# Designing a nanobody against a glutathione-dependent peroxiredoxin

The target is a glutathione-dependent peroxiredoxin from Pseudomonadota.

Target sequence: MEKRNITGGFSGAKVILFAVPGAFTPACSEKHLPGYESLHDDLIAAGADKVACLSVNDAFVMNQCARSQSIEKVMMLPDGNAEFTRKMGMLVSRESNGMGMRSWRYSMFVEDGSISKIFSESGLTDNPPGVPLKHSDAQTMLNFFRSR

Starting nanobody binder, numbered sequentially along its chain: EVQLVESGGGLVQPGGSLRLSCAASGVTPSNSIMGWFRQAPGKGREFVATHLLRGGSSRTNYADSVKGRFTISRDNAGNSVYLQMNSLRAEDTAVYYCLFKDRDPRDPGVIKKYWGQGTQVTVSS

Modelled complex:
Amino acid sequence: MEKRNITGGFSGAKVILFAVPGAFTPACSEKHLPGYESLHDDLIAAGADKVACLSVNDAFVMNQCARSQSIEKVMMLPDGNAEFTRKMGMLVSRESNGMGMRSWRYSMFVEDGSISKIFSESGLTDNPPGVPLKHSDAQTMLNFFRSR
Amino acid sequence: EVQLVESGGGLVQPGGSLRLSCAASGVTPSNSIMGWFRQAPGKGREFVATHLLRGGSSRTNYADSVKGRFTISRDNAGNSVYLQMNSLRAEDTAVYYCLFKDRDPRDPGVIKKYWGQGTQVTVSS
């Protein structure tokens, strides 16, 4: 997300943002996004104001992804032009799978527009054989809030 | 109009106990979060403990630093929250703020939050 738009929407706010390689992808649909939806209220209780899912997809795709998984609490943030993802240094090629350019898997906590913590999955590279979900999941973020 | 009234702070020796209370008025307590954050001198406001009501059930969350020593509870009506603080340490010295969070009924993705005025807890010999 562009800093001006994010700052305008996130100014004075404590935001958890997690990024997935794509809407409807297996790990996103089965684990990452459902995990943040399931723990959404716990994350809010522990100090967050918003929880958002970012993907390099247009808004139509992101909206259908949310509907198909009955997402009610997590905010979907389409980054279809990949501008935010490129500026974060998280843009990778997934061309070997016919997916074009996509976001790496990570999560972060942003306070008043400044990154306070980032959990990036290891092995950031183009065309990876797979992207694990070990550091950017919702429980890891909740543990971080509890240890602060 | 939401109002939060805190009480129960004070001066106590290490190892002692205190019980904080917070009464909320002007709230709809169902599906809401109440709890406590604290701010020590020179630090930001940090999470202590929260009590979430959701669909007739409840969940509690504790900061690691207070687990086993602090217990959060909420009255049956859900308008008041309590923090029993046992085995107090000098590091617990802070202003403790009551928190109430609820979803905006017109925009459920927006969380409205309200803070009390704070009550001082001082743990010193």
């Amino acid at each position: 997300m562009e800093k001006r738009n994010i700052t305008g929407g996130f100014s004075g706010a404590k935001v958890i943002l997690f990024a997935v390689p794509g809407a409807f992808t297996p790990a996103c649909s089965e684990k990452h996004l459902p995990g943040y939806e399931s723990l959404h209220d716990d994350l809010i209780a522990a100090g967050a104001d918003k929880v958002a899912c970012l993907s390099v997809n247009d808004a139509f795709v992101m909206n259908q992804c949310a509907r198909s998984q009955s997402i009610e609490k997590v905010m979907m943030l389409p980054d279809g032009n990949a501008e935010f993802t490129r500026k974060m240094g998280m843009l990778v090629s997934r061309e070997s799978n016919g997916m074009g350019m996509r976001s790496w898997r990570y999560s972060m906590f942003v306070e008043d527009g400044s990154i306070s913590k980032i959990f990036s999955e290891s092995g950031l590279t183009d065309n990876p054989p797979g992207v694990p979900l070990k550091h950017s999941d919702a429980q890891t973020m909740l543990n971080f809030f509890r240890s602060r | 109009e939401v109002q939060l009234v805190e009480s129960g702070g004070g001066l106590v020796q290490p190892g002692g106990s205190l019980r904080l209370s917070c009464a909320a008025s002007g709230v709809t307590p169902s599906n809401s979060i109440m709890g406590w954050f604290r701010q020590a001198p020179g630090k930001g406001r940090e999470f202590v403990a929260t009590h979430l009501l959701r669909g007739g059930s409840s969940r509690t969350n504790y900061a690691d630093s207070v687990k086993g020593r602090f217990t959060i509870s909420r009255d049956n009506a859900g308008n008041s929250v309590y923090l029993q603080m046992n085995s107090l340490r000098a590091e617990d010295t802070a202003v403790y703020y009551c928190l109430f969070k609820d979803r905006d009924p017109r925009d459920p993705g927006v969380i409205k939050k309200y803070w009390g005025q704070g009550t001082q807890v001082t743990v010193s010999s």

Every structure and effect on binding described here is computed rather than measured.

## Design 1

Would the binder's p.Leu52Asn variant outcompete the starting design, our baseline?

Prediction: No, plausibly it would lose badly. Leu52, in CDR2, rests against Asp41 on a target helix. With asparagine, the binder has no reliable placement, suggesting that a polar amide cannot stand in for leucine's nonpolar surface.

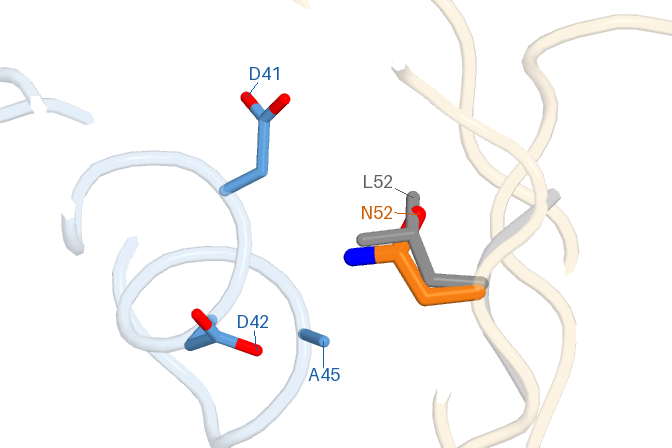
Binder p.Leu52Asn, overlaid on the baseline pose near target Asp41, Asp42 and Ala45, with the old side chain gray, the new one orange and target residues blue. Here and below, any dashes link polar atoms that lie close in one sampled model; the text goes by what most predictions agree on, which may be fewer bonds.

## Design 2

How does p.Arg59Asn rate as a modification to binding?

Prediction: Very harmful, most likely. CDR2's Arg59 forms a salt bridge with target Asp42. Asparagine is shorter and uncharged, which may explain why the modelled complex becomes uncertain.

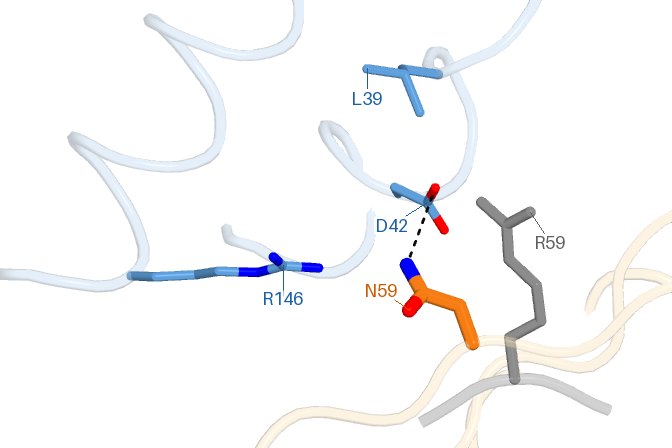
Binder p.Arg59Asn near target Leu39, Asp42 and Arg146.

## Design 3

Is p.Leu52Phe positive, negative or null for affinity?

Prediction: Strongly negative, most likely. Phenylalanine keeps the position facing target Asp41 nonpolar, yet no convincing pose emerges. Leucine's size and shape seem to matter too.

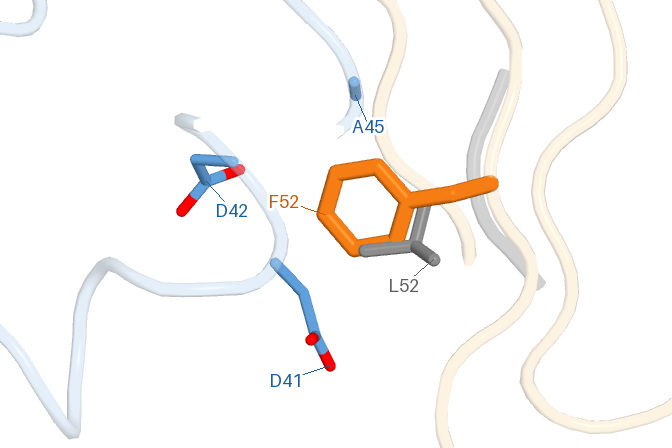
Binder p.Leu52Phe near target Asp41, Asp42 and Ala45.

## Design 4

Would p.Leu52Tyr outcompete the baseline?

Prediction: No, it would plausibly fall far behind. Tyrosine's hydroxyl could in principle bond to target Asp41, but the binder's position is again unresolved. Three replacements now point to a close fit around leucine.

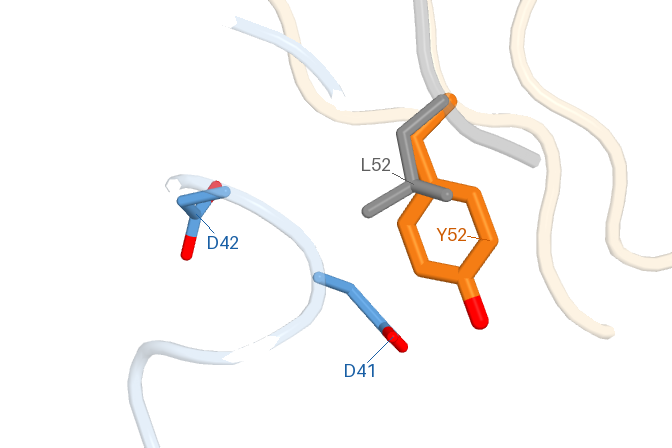
Binder p.Leu52Tyr, overlaid on the baseline pose near target Asp41 and Asp42.

## Design 5

What does p.Ile33Tyr do to binding?

Prediction: Most likely, it does great harm. Ile33, in CDR1, lies against the target's Ile44 and Ala45, a small hydrophobic patch. The variant has no dependable pose, perhaps because the ring is too bulky there.

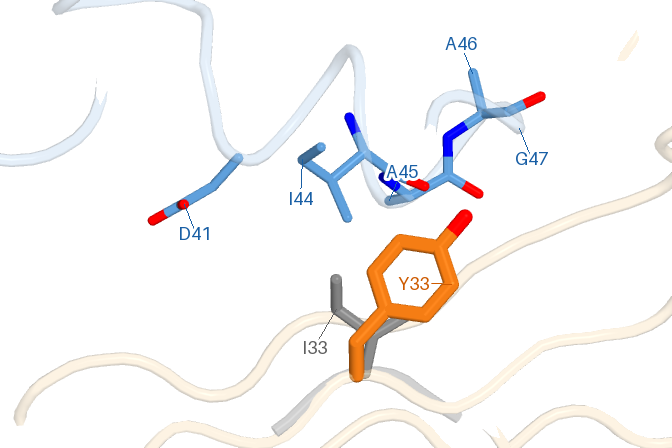
Binder p.Ile33Tyr, overlaid on the baseline pose near target Ile44 and Ala45.

## Design 6

For affinity, is p.Lys113Asn positive, negative or null?

Prediction: Null, most likely. In CDR3, Lys113's salt bridge to target Asp49 gives way to a hydrogen bond from asparagine, while binder Thr50 gains a hydrogen bond to the backbone of target Ala45. A neutral partner for Asp49 appears sufficient. The baseline keeps lysine.

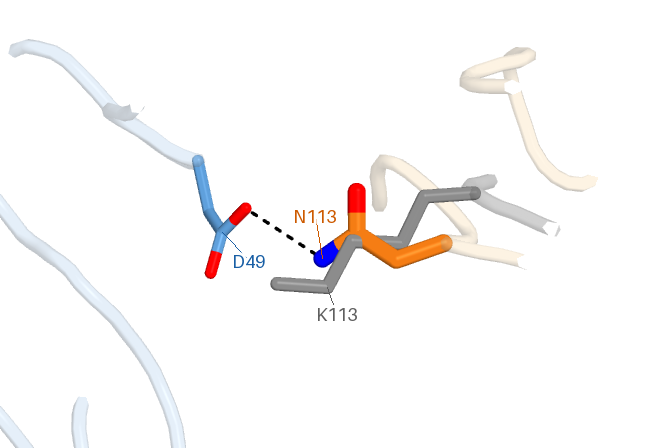
Binder p.Lys113Asn beside target Asp49.

## Design 7

Would p.Val110Ile beat the baseline for the target?

Prediction: No, plausibly it would lose. Val110, in CDR3, has no lasting contact with the target, yet one extra methylene leaves the pose in doubt. The contacts do not explain this.

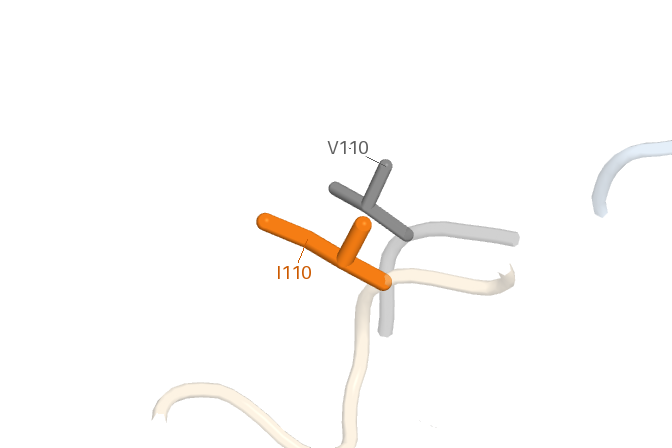
Binder p.Val110Ile, with no target residue close enough to draw.

## Design 8

How does p.Val110Ile + p.Ile111Thr rate for binding?

Prediction: Very harmful, most likely. CDR3's Ile111 normally leans on target Ile44, and this variant cannot be placed with confidence. It fares worse than p.Val110Ile alone, so the smaller, more polar threonine probably adds damage by weakening that hydrophobic contact.

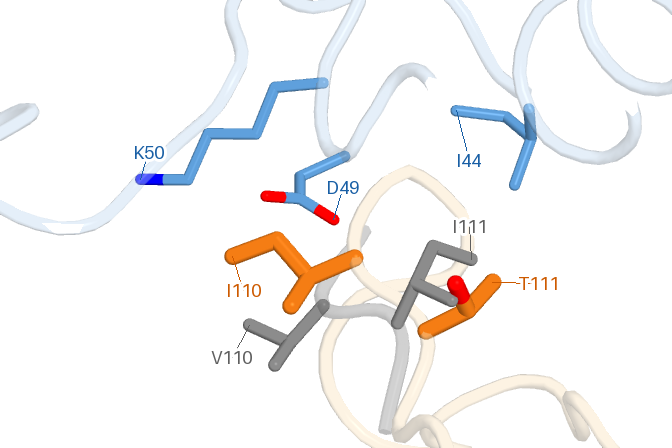
Binder p.Val110Ile + p.Ile111Thr near target Ile44, Asp49 and Lys50.

## Design 9

Is p.Thr50Ile positive, negative or null for affinity?

Prediction: Heavily negative, most likely. Thr50, in CDR2, touches target Ala45 and can hydrogen-bond to its backbone. Isoleucine adds bulk and removes the hydroxyl, and either could account for the uncertain docking.

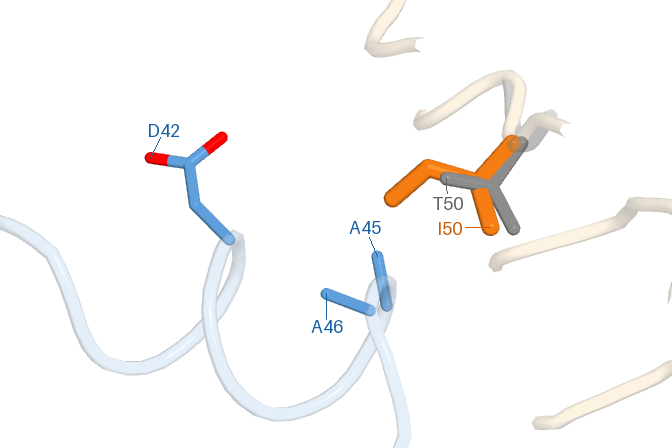
Binder p.Thr50Ile, overlaid on the baseline pose near target Asp42, Ala45 and Ala46.

## Design 10

Would p.Lys101Met outcompete the baseline?

Prediction: No, plausibly it would lose by a wide margin. CDR3's Lys101 lies along target Ile44 and hydrogen-bonds to the backbones of Ile44 and Ala48, at a helix end where exposed carbonyls suit a positive charge. Methionine has similar length but cannot donate those bonds, a likely reason that no clear pose remains.

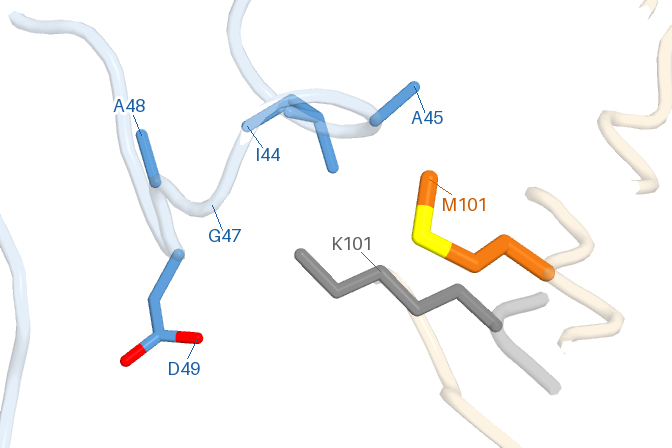
Binder p.Lys101Met near target Ile44, Ala48 and Asp49.

## Design 11

What is the effect of p.Thr50Val + p.Arg54His on binding?

Prediction: Severely harmful, most likely. Valine removes the hydroxyl facing target Ala45. Histidine, shorter and mostly neutral, replaces CDR2's Arg54, which forms a salt bridge with target Asp41. The pose becomes unreliable, and the blame cannot be divided between the replacements.

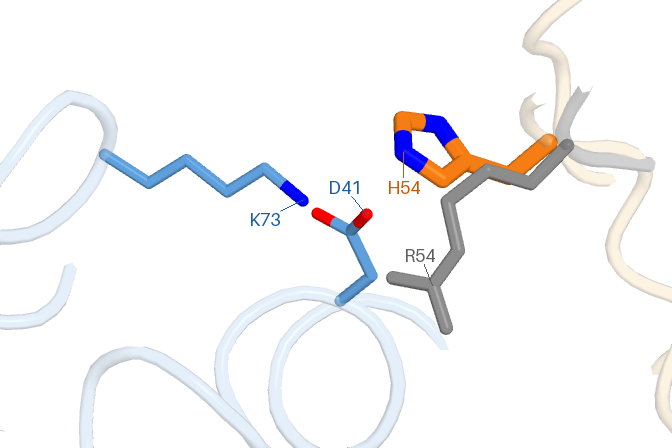
The p.Arg54His replacement in the binder, overlaid on the baseline pose near target Asp41 and Lys73.

## Design 12

Is p.Gly109Gln positive, negative or null for affinity?

Prediction: Positive, most likely. Gly109, in CDR3, makes no consistent target contact. Glutamine settles against the target's Lys73 and Met75 and hydrogen-bonds to the backbone of Val74. Its length and polar tip appear to extend the interface onto this loop and strand. This design becomes the baseline.

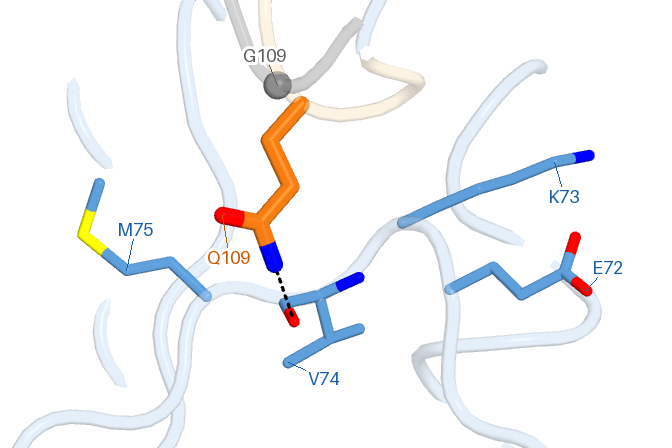
Binder p.Gly109Gln near target Glu72, Lys73, Val74 and Met75.

## Design 13

Would p.Ile111Arg outcompete the new baseline?

Prediction: No, it would plausibly trail far behind. A long, charged side chain replaces the hydrophobic partner of target Ile44, and the binder finds no convincing placement. As with threonine, the lesson seems to be that this position should stay nonpolar.

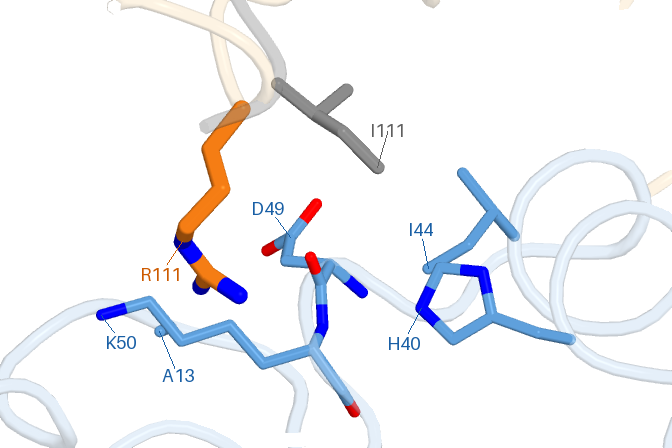
Binder p.Ile111Arg, overlaid on the baseline pose near target His40, Ile44, Asp49 and Lys50.

## Design 14

How does p.Lys112Tyr rate as a modification to binding?

Prediction: Beneficial, most likely. Neither lysine nor tyrosine at this CDR3 position holds a contact with the target, so the contacts leave the gain unexplained. Tyr112 joins Gln109 in the baseline.

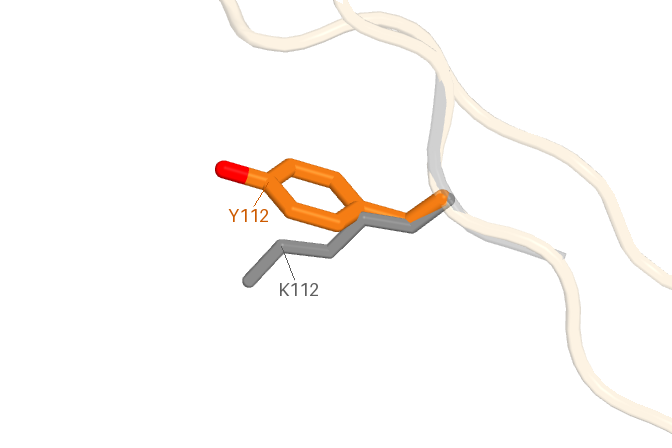
Binder p.Lys112Tyr, with no target residue close enough to draw.

## Design 15

Is p.Arg103Tyr + p.Pro105Arg positive, negative or null for affinity?

Prediction: Positive, most likely. In the current baseline, CDR3's Arg103 forms a salt bridge with target Asp41 but also presses against the positively charged target Lys73. Tyrosine lies against Asp41 and hydrogen-bonds to it, without that repulsion. Position 105 makes no persistent target contact before or after. Charge relief may help, but neither replacement is tested alone. Both enter the baseline.

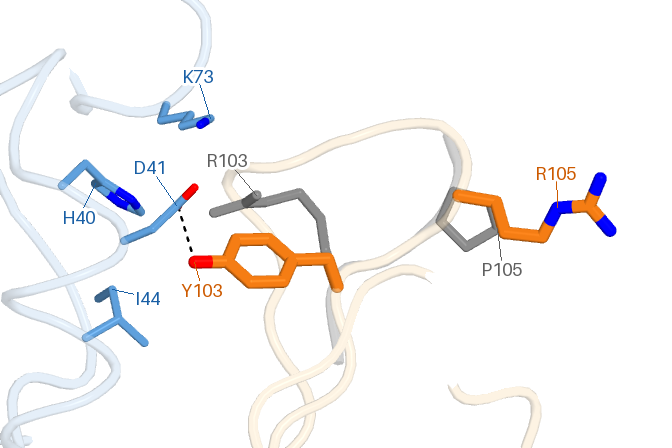
Binder p.Arg103Tyr + p.Pro105Arg near target His40, Asp41, Ile44 and Lys73.

## Design 16

Would p.Gln109Pro beat this baseline?

Prediction: No, plausibly it would lose heavily. Gln109 now hydrogen-bonds to the backbones of target Glu72 and Val74, besides touching Lys73 and Met75. Proline cannot donate hydrogen bonds and restricts the loop's shape, and either may explain why the pose is no longer dependable.

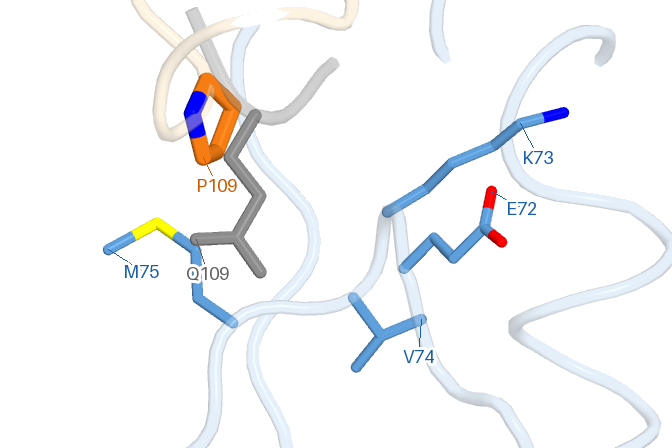
Binder p.Gln109Pro, overlaid on the baseline pose near target Glu72, Lys73, Val74 and Met75.

## Design 17

What does p.Arg54Asn do to binding?

Prediction: It is very harmful, most likely. Arg54 pairs with target Asp41, though it also sits near the like charge of target Lys73. Asparagine keeps no regular target contact, and binder Thr50 loses its hydrogen bond to the target's Ala45 backbone. The salt bridge seems to outweigh the repulsion.

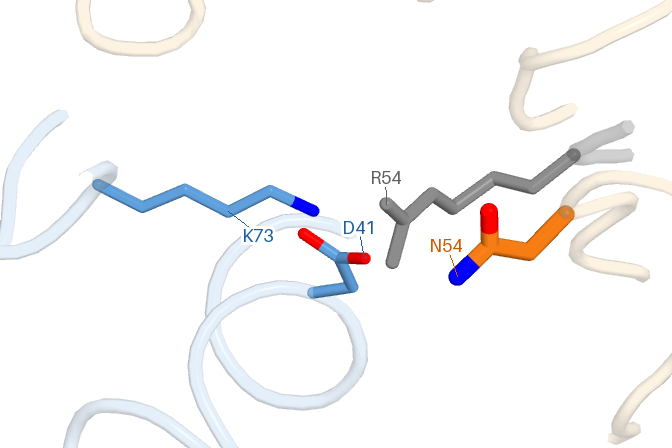
Binder p.Arg54Asn near target Asp41 and Lys73.

## Design 18

Is p.Arg54Thr positive, negative or null for affinity?

Prediction: Strongly negative, most likely. Threonine only grazes target Asp41, and a new contact between binder Tyr103 and target Lys73 does not compensate. Like asparagine, and histidine in design 11, it lacks arginine's reach and dependable charge.

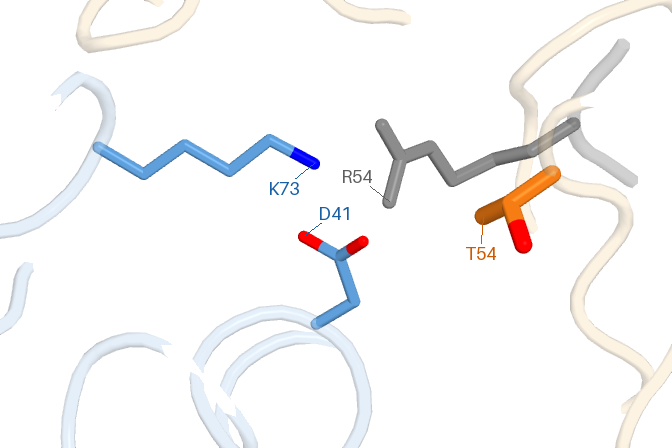
Binder p.Arg54Thr near target Asp41 and Lys73.

## What does this target want from a binder?

The best design overall is design 15, carrying p.Arg103Tyr + p.Pro105Arg + p.Gly109Gln + p.Lys112Tyr. It is predicted to bind far better than the start, with a confidently modelled interface.

Final sequence: EVQLVESGGGLVQPGGSLRLSCAASGVTPSNSIMGWFRQAPGKGREFVATHLLRGGSSRTNYADSVKGRFTISRDNAGNSVYLQMNSLRAEDTAVYYCLFKDYDRRDPQVIYKYWGQGTQVTVSS

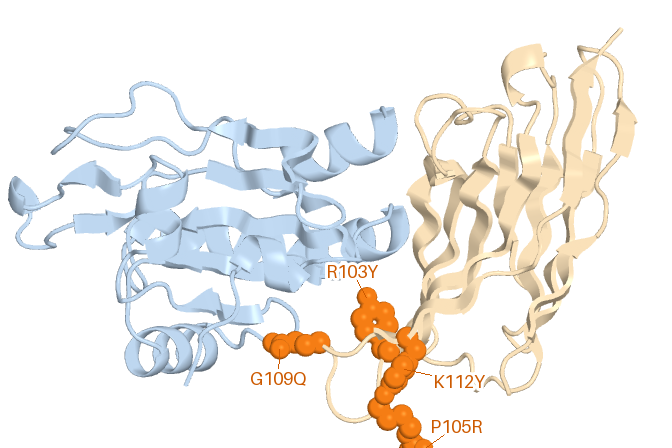
The final complex, with the target pale blue, the binder pale orange and the side chains that differ from the start as orange spheres.

The predictions favor a close fit along the target helix running from Asp41 to Ala46. Its acids suit long, positive side chains, with binder Arg54 meeting Asp41 and Arg59 meeting Asp42. Its exposed surface suits the binder's aliphatic Ile33, Leu52 and Ile111 and the small, hydroxyl-bearing Thr50. At the helix end, the target's backbone suits a charged donor such as binder Lys101.

At the edges, the predictions favor binder Gln109 reaching the target's Glu72 to Met75 stretch, and accept lysine or asparagine at binder position 113 opposite target Asp49. They also favor Tyr112 and the Tyr103 and Arg105 pair, for less certain reasons. Binder framework residues Phe37, Phe47, Asn61 and Asp64 contact the target around Gly47 and Arg146, but remain untested.

The modelled results argue against aromatic rings at binder positions 33 and 52, polar replacements at 52 and 111, loss of the hydroxyl at 50, loss of charge at 54, 59 or 101, proline at 109 and isoleucine at 110.